The target is the YCII-related domain-containing protein of a Mycobacterium species.

Target sequence: MPDSKSPGQEHSSPPTQDYWVAVCTPEDTASDDDIAEILPTHLQWVRSVEDSNQLFLAGPLLSGPGVRRGSGIMIFRASDESAALDIANQDPFTTSGLRTFVLYHWQPNEGSLSLHLTLSDRRYEWR

Starting nanobody, numbered sequentially along its chain: EVQLVESGGGLVQAGDSLRLSCTASGRTSSIFLMAWFRQAPGKEREFVSVINLRIGKTDYADSVRGRFSISADSAKNTVYLQMNSLKPEDTAVYYCAVRFAGGPVRGITESDLDHWGQGTQVTVSS

A model of the two together, with the target as the first chain:
């Protein structure tokens, strides 16, 4: 039998990068037109946060208790709560007063990610 | 850390006006909403007014709408509450409070606020 050298997991603390989840909720009276008006500016801002490596993941919440159009989650890379607040408060949906958020310090301890990269086509996909 | 100092309280007669100030110091760039609450003797603290410091949007409790006006001077990190046509039922300790997470001004409750000042007494005699 081959020699298995999978000793018990040596758990060190994760790298110092902290993740912060903003659960975003639009105001009760925000209309589809209100959301649509700000959406392009919001998406430009999201791309800038992504480009600066401050965004881990983001997307809309599509269903669930209290979920409305404009509901979503944004997960930031930030060193502390103050830094995460500074990022989240720049969101055009938030600065316009259409949406607020509740912020959570989050540690991803379980899960798996798969990336399939096709070099010839320069194509990737989550698996 | 943020500190909030209220000022401008005092004793006035019914019908008079009074202007309260709330000056913030410390990490003031993190402040998104500033609000006034008040607490009369034997009563719970109640919402009075709020301003979104980024866009200037405001809201008021129905009991003060049309009589009170909230405004901000961002250069001085100060928010004002102009109180006109004061009534004896306006007698209370007035508290300034802040919220760091942005959002709408409607429906603000005591639990939405992150930090509070020490309060200033307003007494309106009949």
């Amino acid at each position: 039998m081959p020699d298995s050298k999978s000793p018990g997991q040596e758990h060190s603390s994760p790298p110092t990068q902290d993740y912060w989840v903003a659960v975003c909720t639009p105001e009760d009276t925000a209309s589809d037109d209100d959301i649509a008006e700000i959406l392009p500016t919001h998406l430009q801002w999201v791309r800038s946060v992504e480009d600066s490596n401050q965004l881990f993941l983001a997307g809309p919440l599509l269903s669930g208790p209290g979920v409305r159009r404009g509901s979503g989650i944004m997960i930031f890379r930030a060193s502390d709560e103050s830094a995460a607040l500074d990022i989240a408060n720049q969101d055009p949906f938030t600065t316009s007063g259409l949406r607020t958020f509740v912020l959570y310090h989050w540690q991803p301890n379980e899960g798996s990610l798969s990336l399939h990269l096709t070099l010839s086509d320069r194509r990737y996909e989550w698996r | 850390e943020v500190q909030l100092v209220e000022s401008g309280g005092g004793l006035v007669q019914a019908g008079d006006s009074l202007r309260l100030s709330c000056t913030a110091s410390g990490r003031t760039s993190s402040i998104f909403l500033m609000a006034w609450f008040r607490q009369a003797p034997g009563k719970e603290r109640e919402f009075v007014s709020v301003i979104n410091l980024r866009i200037g949007k405001t809201d008021y409790a129905d009991s003060v709408r049309g009589r009170f006006s909230i405004s901000a001077d961002s250069a001085k990190n100060t928010v004002y509450l102009q109180m006109n046509s004061l009534k004896p039922e306006d007698t209370a300790v007035y508290y300034c409070a802040v919220r760091f997470a942005g959002g709408p001004v409607r429906g603000i409750t005591e639990s939405d606020l992150d930090h509070w000042g020490q309060g200033t007494q307003v007494t309106v005699s009949s």

Every structure described here was computed, and every gain, loss or tie is an estimate rather than a measurement.

## I55H

The first variant carried I55H in the binder's CDR2, where isoleucine rested against target S96. It came out behind the starting design in the prediction. No reliable binding arrangement emerged, perhaps because a polar ring was a poor replacement for an aliphatic side chain.

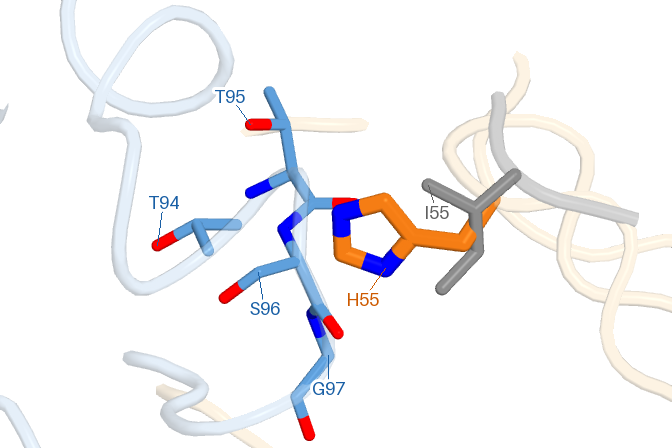
I55H, overlaid on the earlier pose near target T94 to G97, with the old side chain gray, the new one orange and target residues blue. Each close-up shows one of several predicted models, with close polar atoms joined by dashes; the text follows the consensus of the predictions, so the two can differ.

## N52A and I108L

Binder N52, in CDR2, only grazed target T95, while I108, in CDR3, had no lasting target contact. With N52A and I108L together, predicted binding was reduced. The nanobody could not be placed with confidence, and the loss could not be assigned to either substitution.

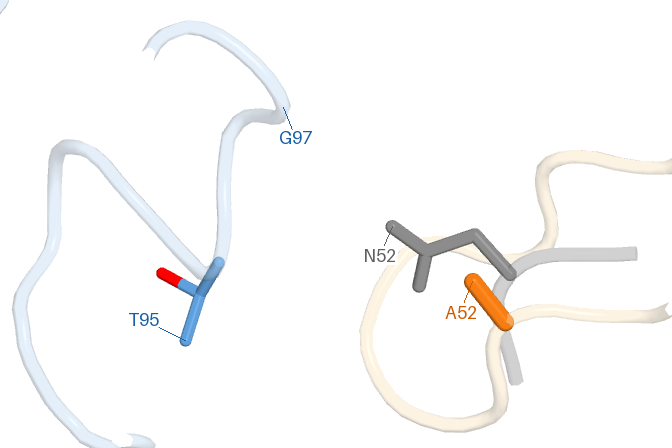
N52A beside target T95 and G97.

## I55Y

I55Y put a large aromatic side chain in place of the isoleucine touching target S96. This variant was expected to be a weaker binder. Like histidine, tyrosine left the docking uncertain, suggesting that flat rings fitted this spot less well than a branched aliphatic group.

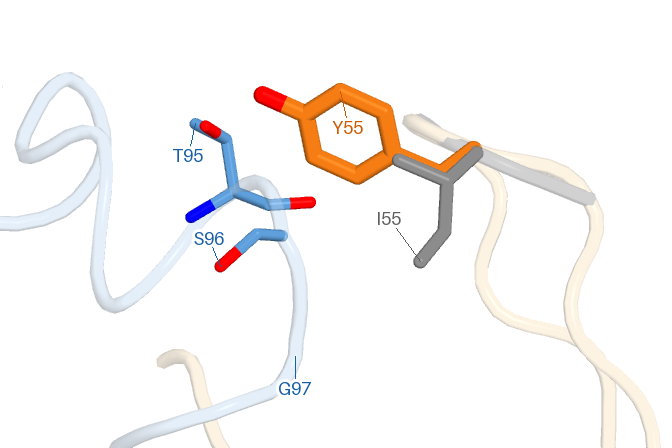
I55Y, overlaid on the earlier pose near target T95, S96 and G97.

## G103A

G103A added a methyl group to a CDR3 glycine that brushed target T94, G97, R99 and T100. The modelled interface deteriorated, and no dependable complex was found. The loop may have needed glycine's small size or backbone freedom to lie so close to the target.

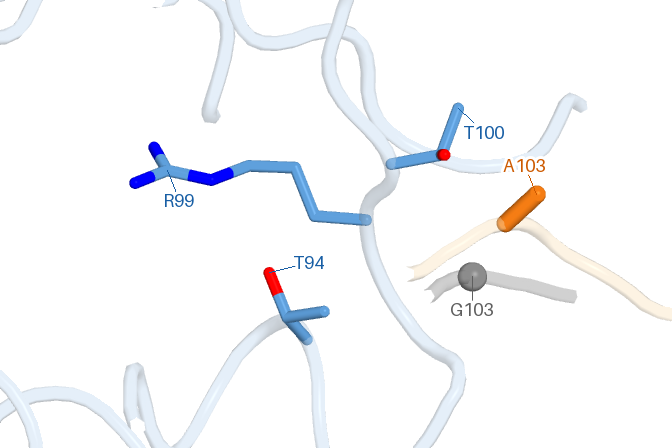
G103A, overlaid on the earlier pose near target T94, R99 and T100.

## R27T and R54Q

R27T and R54Q removed two binder arginines, one in CDR1 lightly touching target S82, the other in CDR2 skimming target N89 and T95. The pair came out behind in the prediction, with no settled placement. Losing positive charge near acidic target D86 may have mattered, but the effects were not separated.

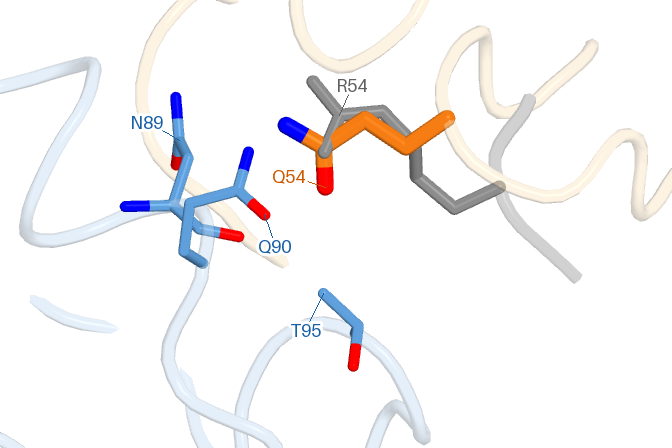
R54Q beside target N89, Q90 and T95.

## R54Y

R54Y replaced that same CDR2 arginine, with its marginal contacts to target N89 and T95. Predicted binding improved, and the variant became the baseline.

Y54 hydrogen-bonded to target D86 and packed against N89 and Q90. Binder S30 also gained packing on target S82 and L85 and a backbone hydrogen bond to N89, although binder R99 lost its bond to target T100. The rigid ring probably lay well along the target helix while holding its hydroxyl within reach of the carboxylate.

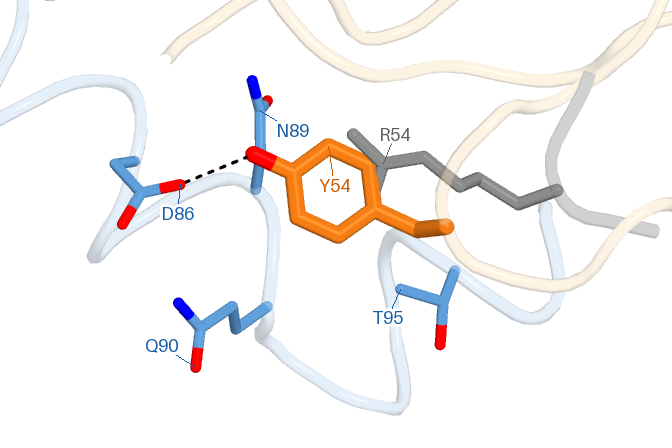
R54Y among target D86, N89, Q90 and T95.

## P104E

P104E exchanged a CDR3 proline that leaned on target E27. Predicted binding was essentially unchanged, and the baseline kept proline.

E104 packed on target E27 and G97 and made a backbone hydrogen bond to E27, while binder R99 and A101 both bonded to target T100. These gains may have been offset by lost loop rigidity or by bringing two acids together.

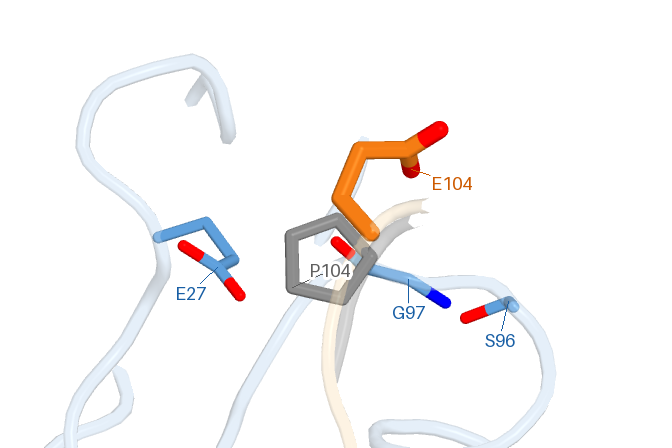
P104E beside target E27, S96 and G97.

## F32N

In CDR1, F32N substituted a small amide for a ring seated on target N89, T94 and T95. The variant fell far behind in the prediction and lacked a credible docking. Asparagine presumably could not cover the same surface, a reminder that even polar target residues offer carbon atoms for a ring to pack on.

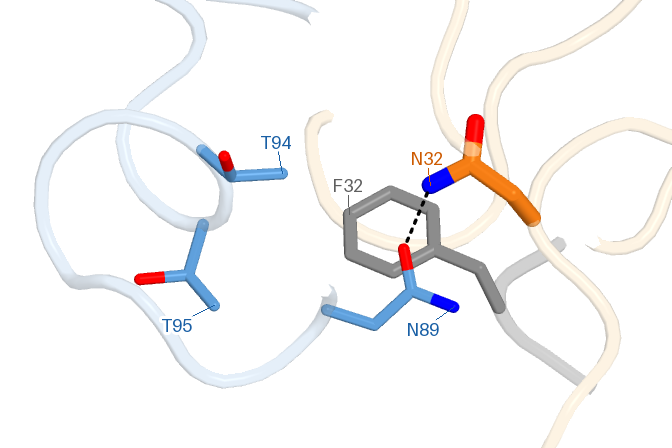
F32N facing target N89, T94 and T95.

## S30G

S30G removed the side chain of a CDR1 serine that packed on target S82 and L85 and bonded through its backbone to N89. The prediction put it about level with the baseline, and it was not adopted.

G30 kept the backbone bond but not the packing. Binder F100 gained contact with target L85, while binder P104 lost contact with target E27. The serine side chain appeared dispensable.

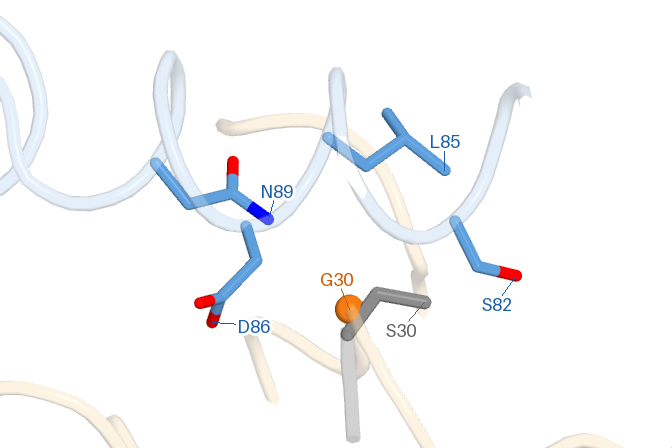
S30G beside target S82, L85, D86 and N89.

## G102T

G102T introduced a branched side chain at a CDR3 glycine whose backbone hydrogen-bonded to target N89. The modelled interface deteriorated sharply, leaving no trustworthy arrangement. Threonine probably crowded the target or distorted the backbone needed for that bond.

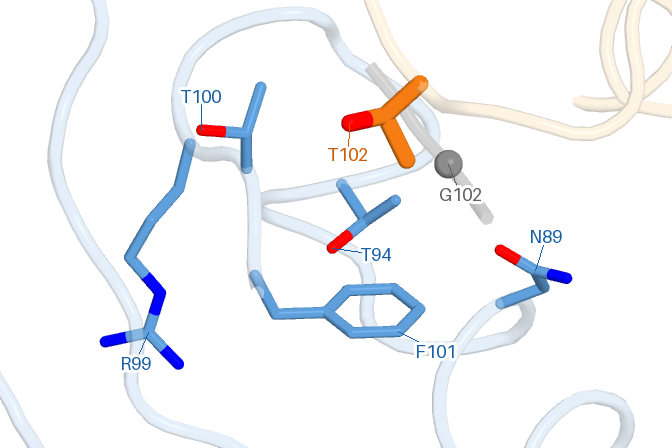
G102T near target N89, T94, R99, T100 and F101.

## Y54I

Y54I made binder position 54 aliphatic, where tyrosine had bonded to target D86 and lain across N89 and Q90. A much weaker binder was expected, and its placement was unresolved. Isoleucine offered neither a flat face nor a hydroxyl, so hydrophobicity alone seemed insufficient.

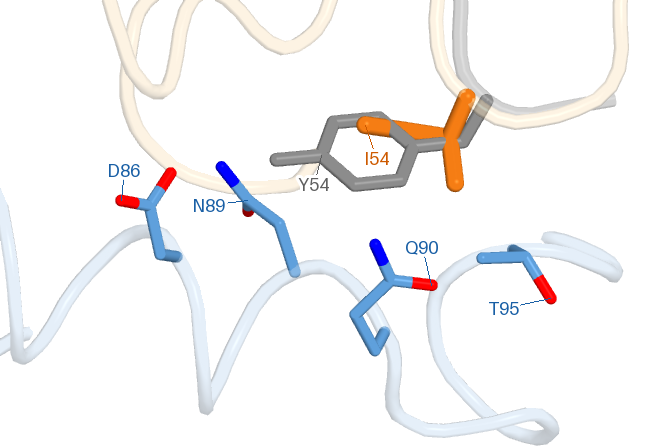
Y54I near target D86, N89, Q90 and T95.

## S29K and S30G

This variant combined S29K and S30G in CDR1. Binder S29 had hydrogen-bonded to target S82, and S30 had touched S82 and L85 while its backbone bonded to N89. The pair came out far ahead in the prediction, and both entered the baseline.

K29 packed on target S82 and D86, G30 preserved the backbone bond, and binder F100 gained contact with target L85. Since S30G alone had been neutral, lysine probably drove the gain, though it may have needed the neighbouring glycine. Its long chain could follow the helix and bring positive charge toward D86.

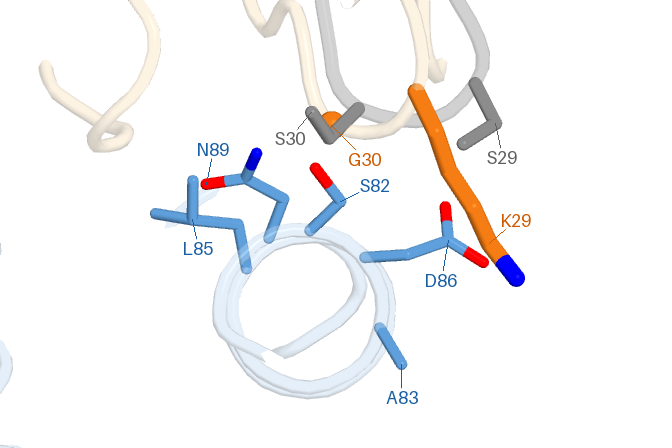
S29K and S30G along target S82, A83, L85, D86 and N89.

## V105I

V105I added one carbon to a CDR3 valine that had no persistent target contact. The modelled interface improved, and the substitution was carried forward.

I105 also stayed clear of the target, but binder N52 gained a hydrogen bond to the backbone of target T95. An indirect effect on loop packing was possible, though the contacts did not reveal how.

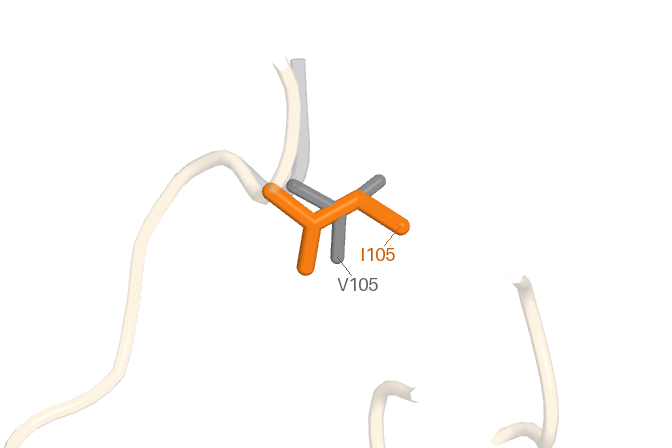
V105I, with no target residue close enough to be drawn.

## G30W

G30W placed the largest side chain on the CDR1 glycine whose backbone bonded to target N89. Predicted binding was greatly reduced, with no convincing complex. Serine and glycine had both been accommodated, so the indole probably lacked room against the helix.

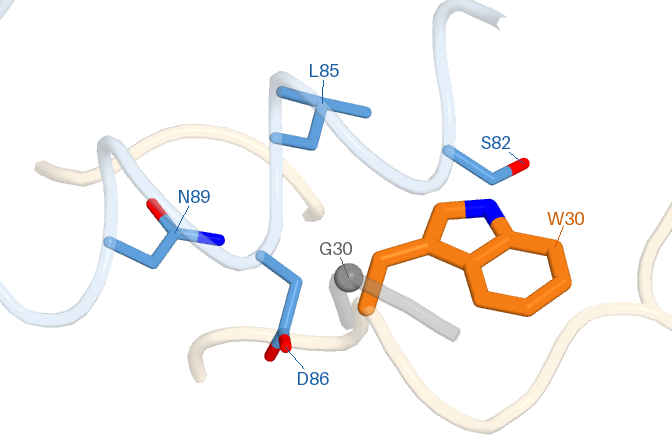
G30W beside target S82, L85, D86 and N89.

## Y54R

Y54R restored the original CDR2 arginine in place of the tyrosine contacting target D86, N89 and Q90. The variant finished far behind in the prediction and could not be docked reliably. Positive charge near D86 apparently did not make up for the tyrosine, even with the other accepted substitutions present.

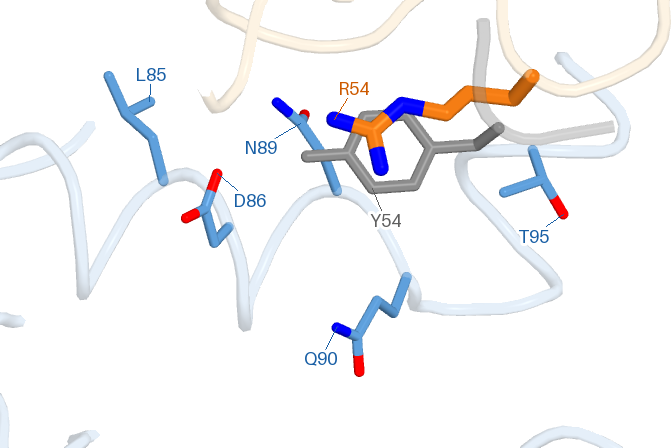
Y54R near target L85, D86, N89, Q90 and T95.

## K29R

K29R changed the basic group of a CDR1 lysine lying along target S82, A83 and D86. Predicted binding stayed much the same, and lysine was retained.

R29 kept all three contacts and added a salt bridge to target D86. Reach and positive charge, which both residues supply, seemed to matter more than that particular pairing.

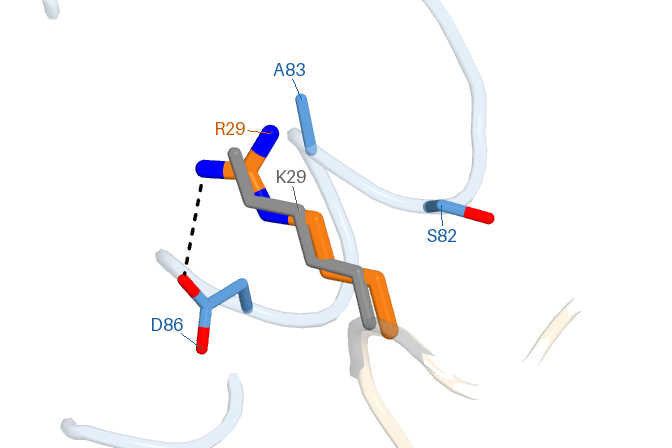
K29R along target S82, A83 and D86.

## Y54D

Y54D put a short acid where the binder's tyrosine bonded to target D86 and covered N89 and Q90. This was expected to be a far weaker binder, and no clear binding mode emerged. Aspartate gave up the ring and would probably have repelled D86.

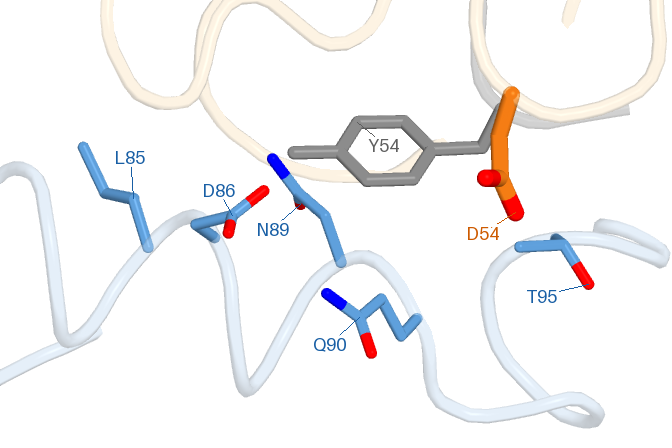
Y54D, overlaid on the earlier pose near target L85, D86, N89, Q90 and T95.

## Y54F

Y54F removed only the hydroxyl from the binder tyrosine that packed on target N89 and Q90 and bonded to D86. Predicted binding dropped steeply.

F54 still packed on N89 and Q90, but the bond to D86 was gone. This close comparison pointed to the hydroxyl as a key contributor: a ring could occupy the site, but could not replace the hydrogen bond.

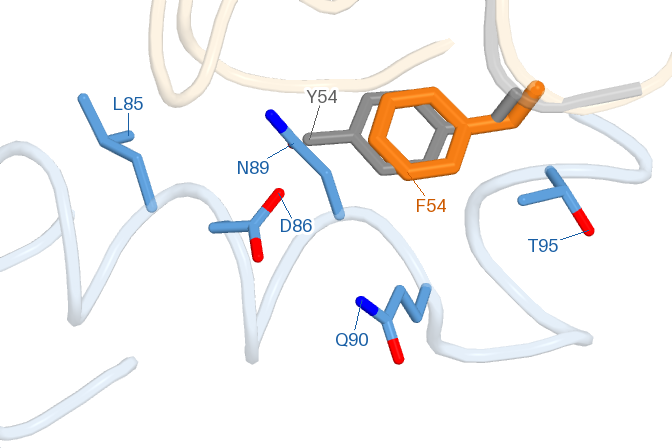
Y54F among target L85, D86, N89, Q90 and T95.

## The design and its target

The best design carried S29K, S30G, R54Y and V105I. It came out far ahead of the start in the prediction, with a confidently modelled interface.

Final sequence: EVQLVESGGGLVQAGDSLRLSCTASGRTKGIFLMAWFRQAPGKEREFVSVINLYIGKTDYADSVRGRFSISADSAKNTVYLQMNSLKPEDTAVYYCAVRFAGGPIRGITESDLDHWGQGTQVTVSS

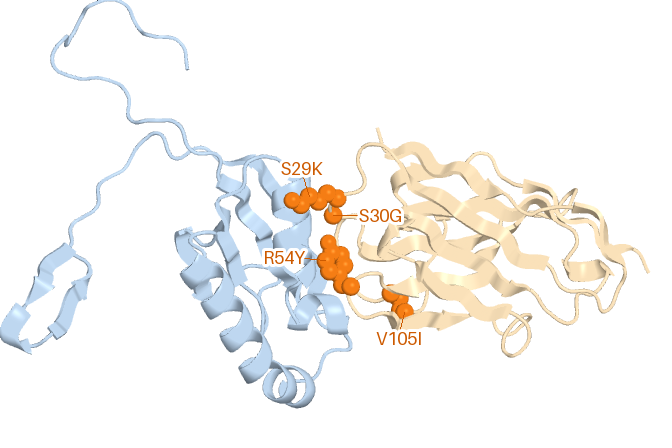
The whole final complex, with the target pale blue, the binder pale orange and side chains that differ from the start as orange spheres.

The predictions favored a binder gathered around the target's helical residues from S82 to T95. Target D86 was best served by tyrosine at binder position 54, hydroxyl included, and by a long basic side chain at 29. Target N89 took backbone hydrogen bonds from binder G30, F100 and G102, with the rings of F32 and Y54 packed against it. Small residues suited that close approach: glycine or serine at binder position 30, and glycine at 102 and 103.

Around this core, binder F100 covered target L85, and binder N52 and I55 met target T95. Isoleucine was preferred to valine at binder position 105, while 104 tolerated proline or glutamate. The predictions argued against bulk at binder positions 30, 102 and 103, histidine or tyrosine at 55, a small polar residue at 32, and every tested replacement for tyrosine at 54.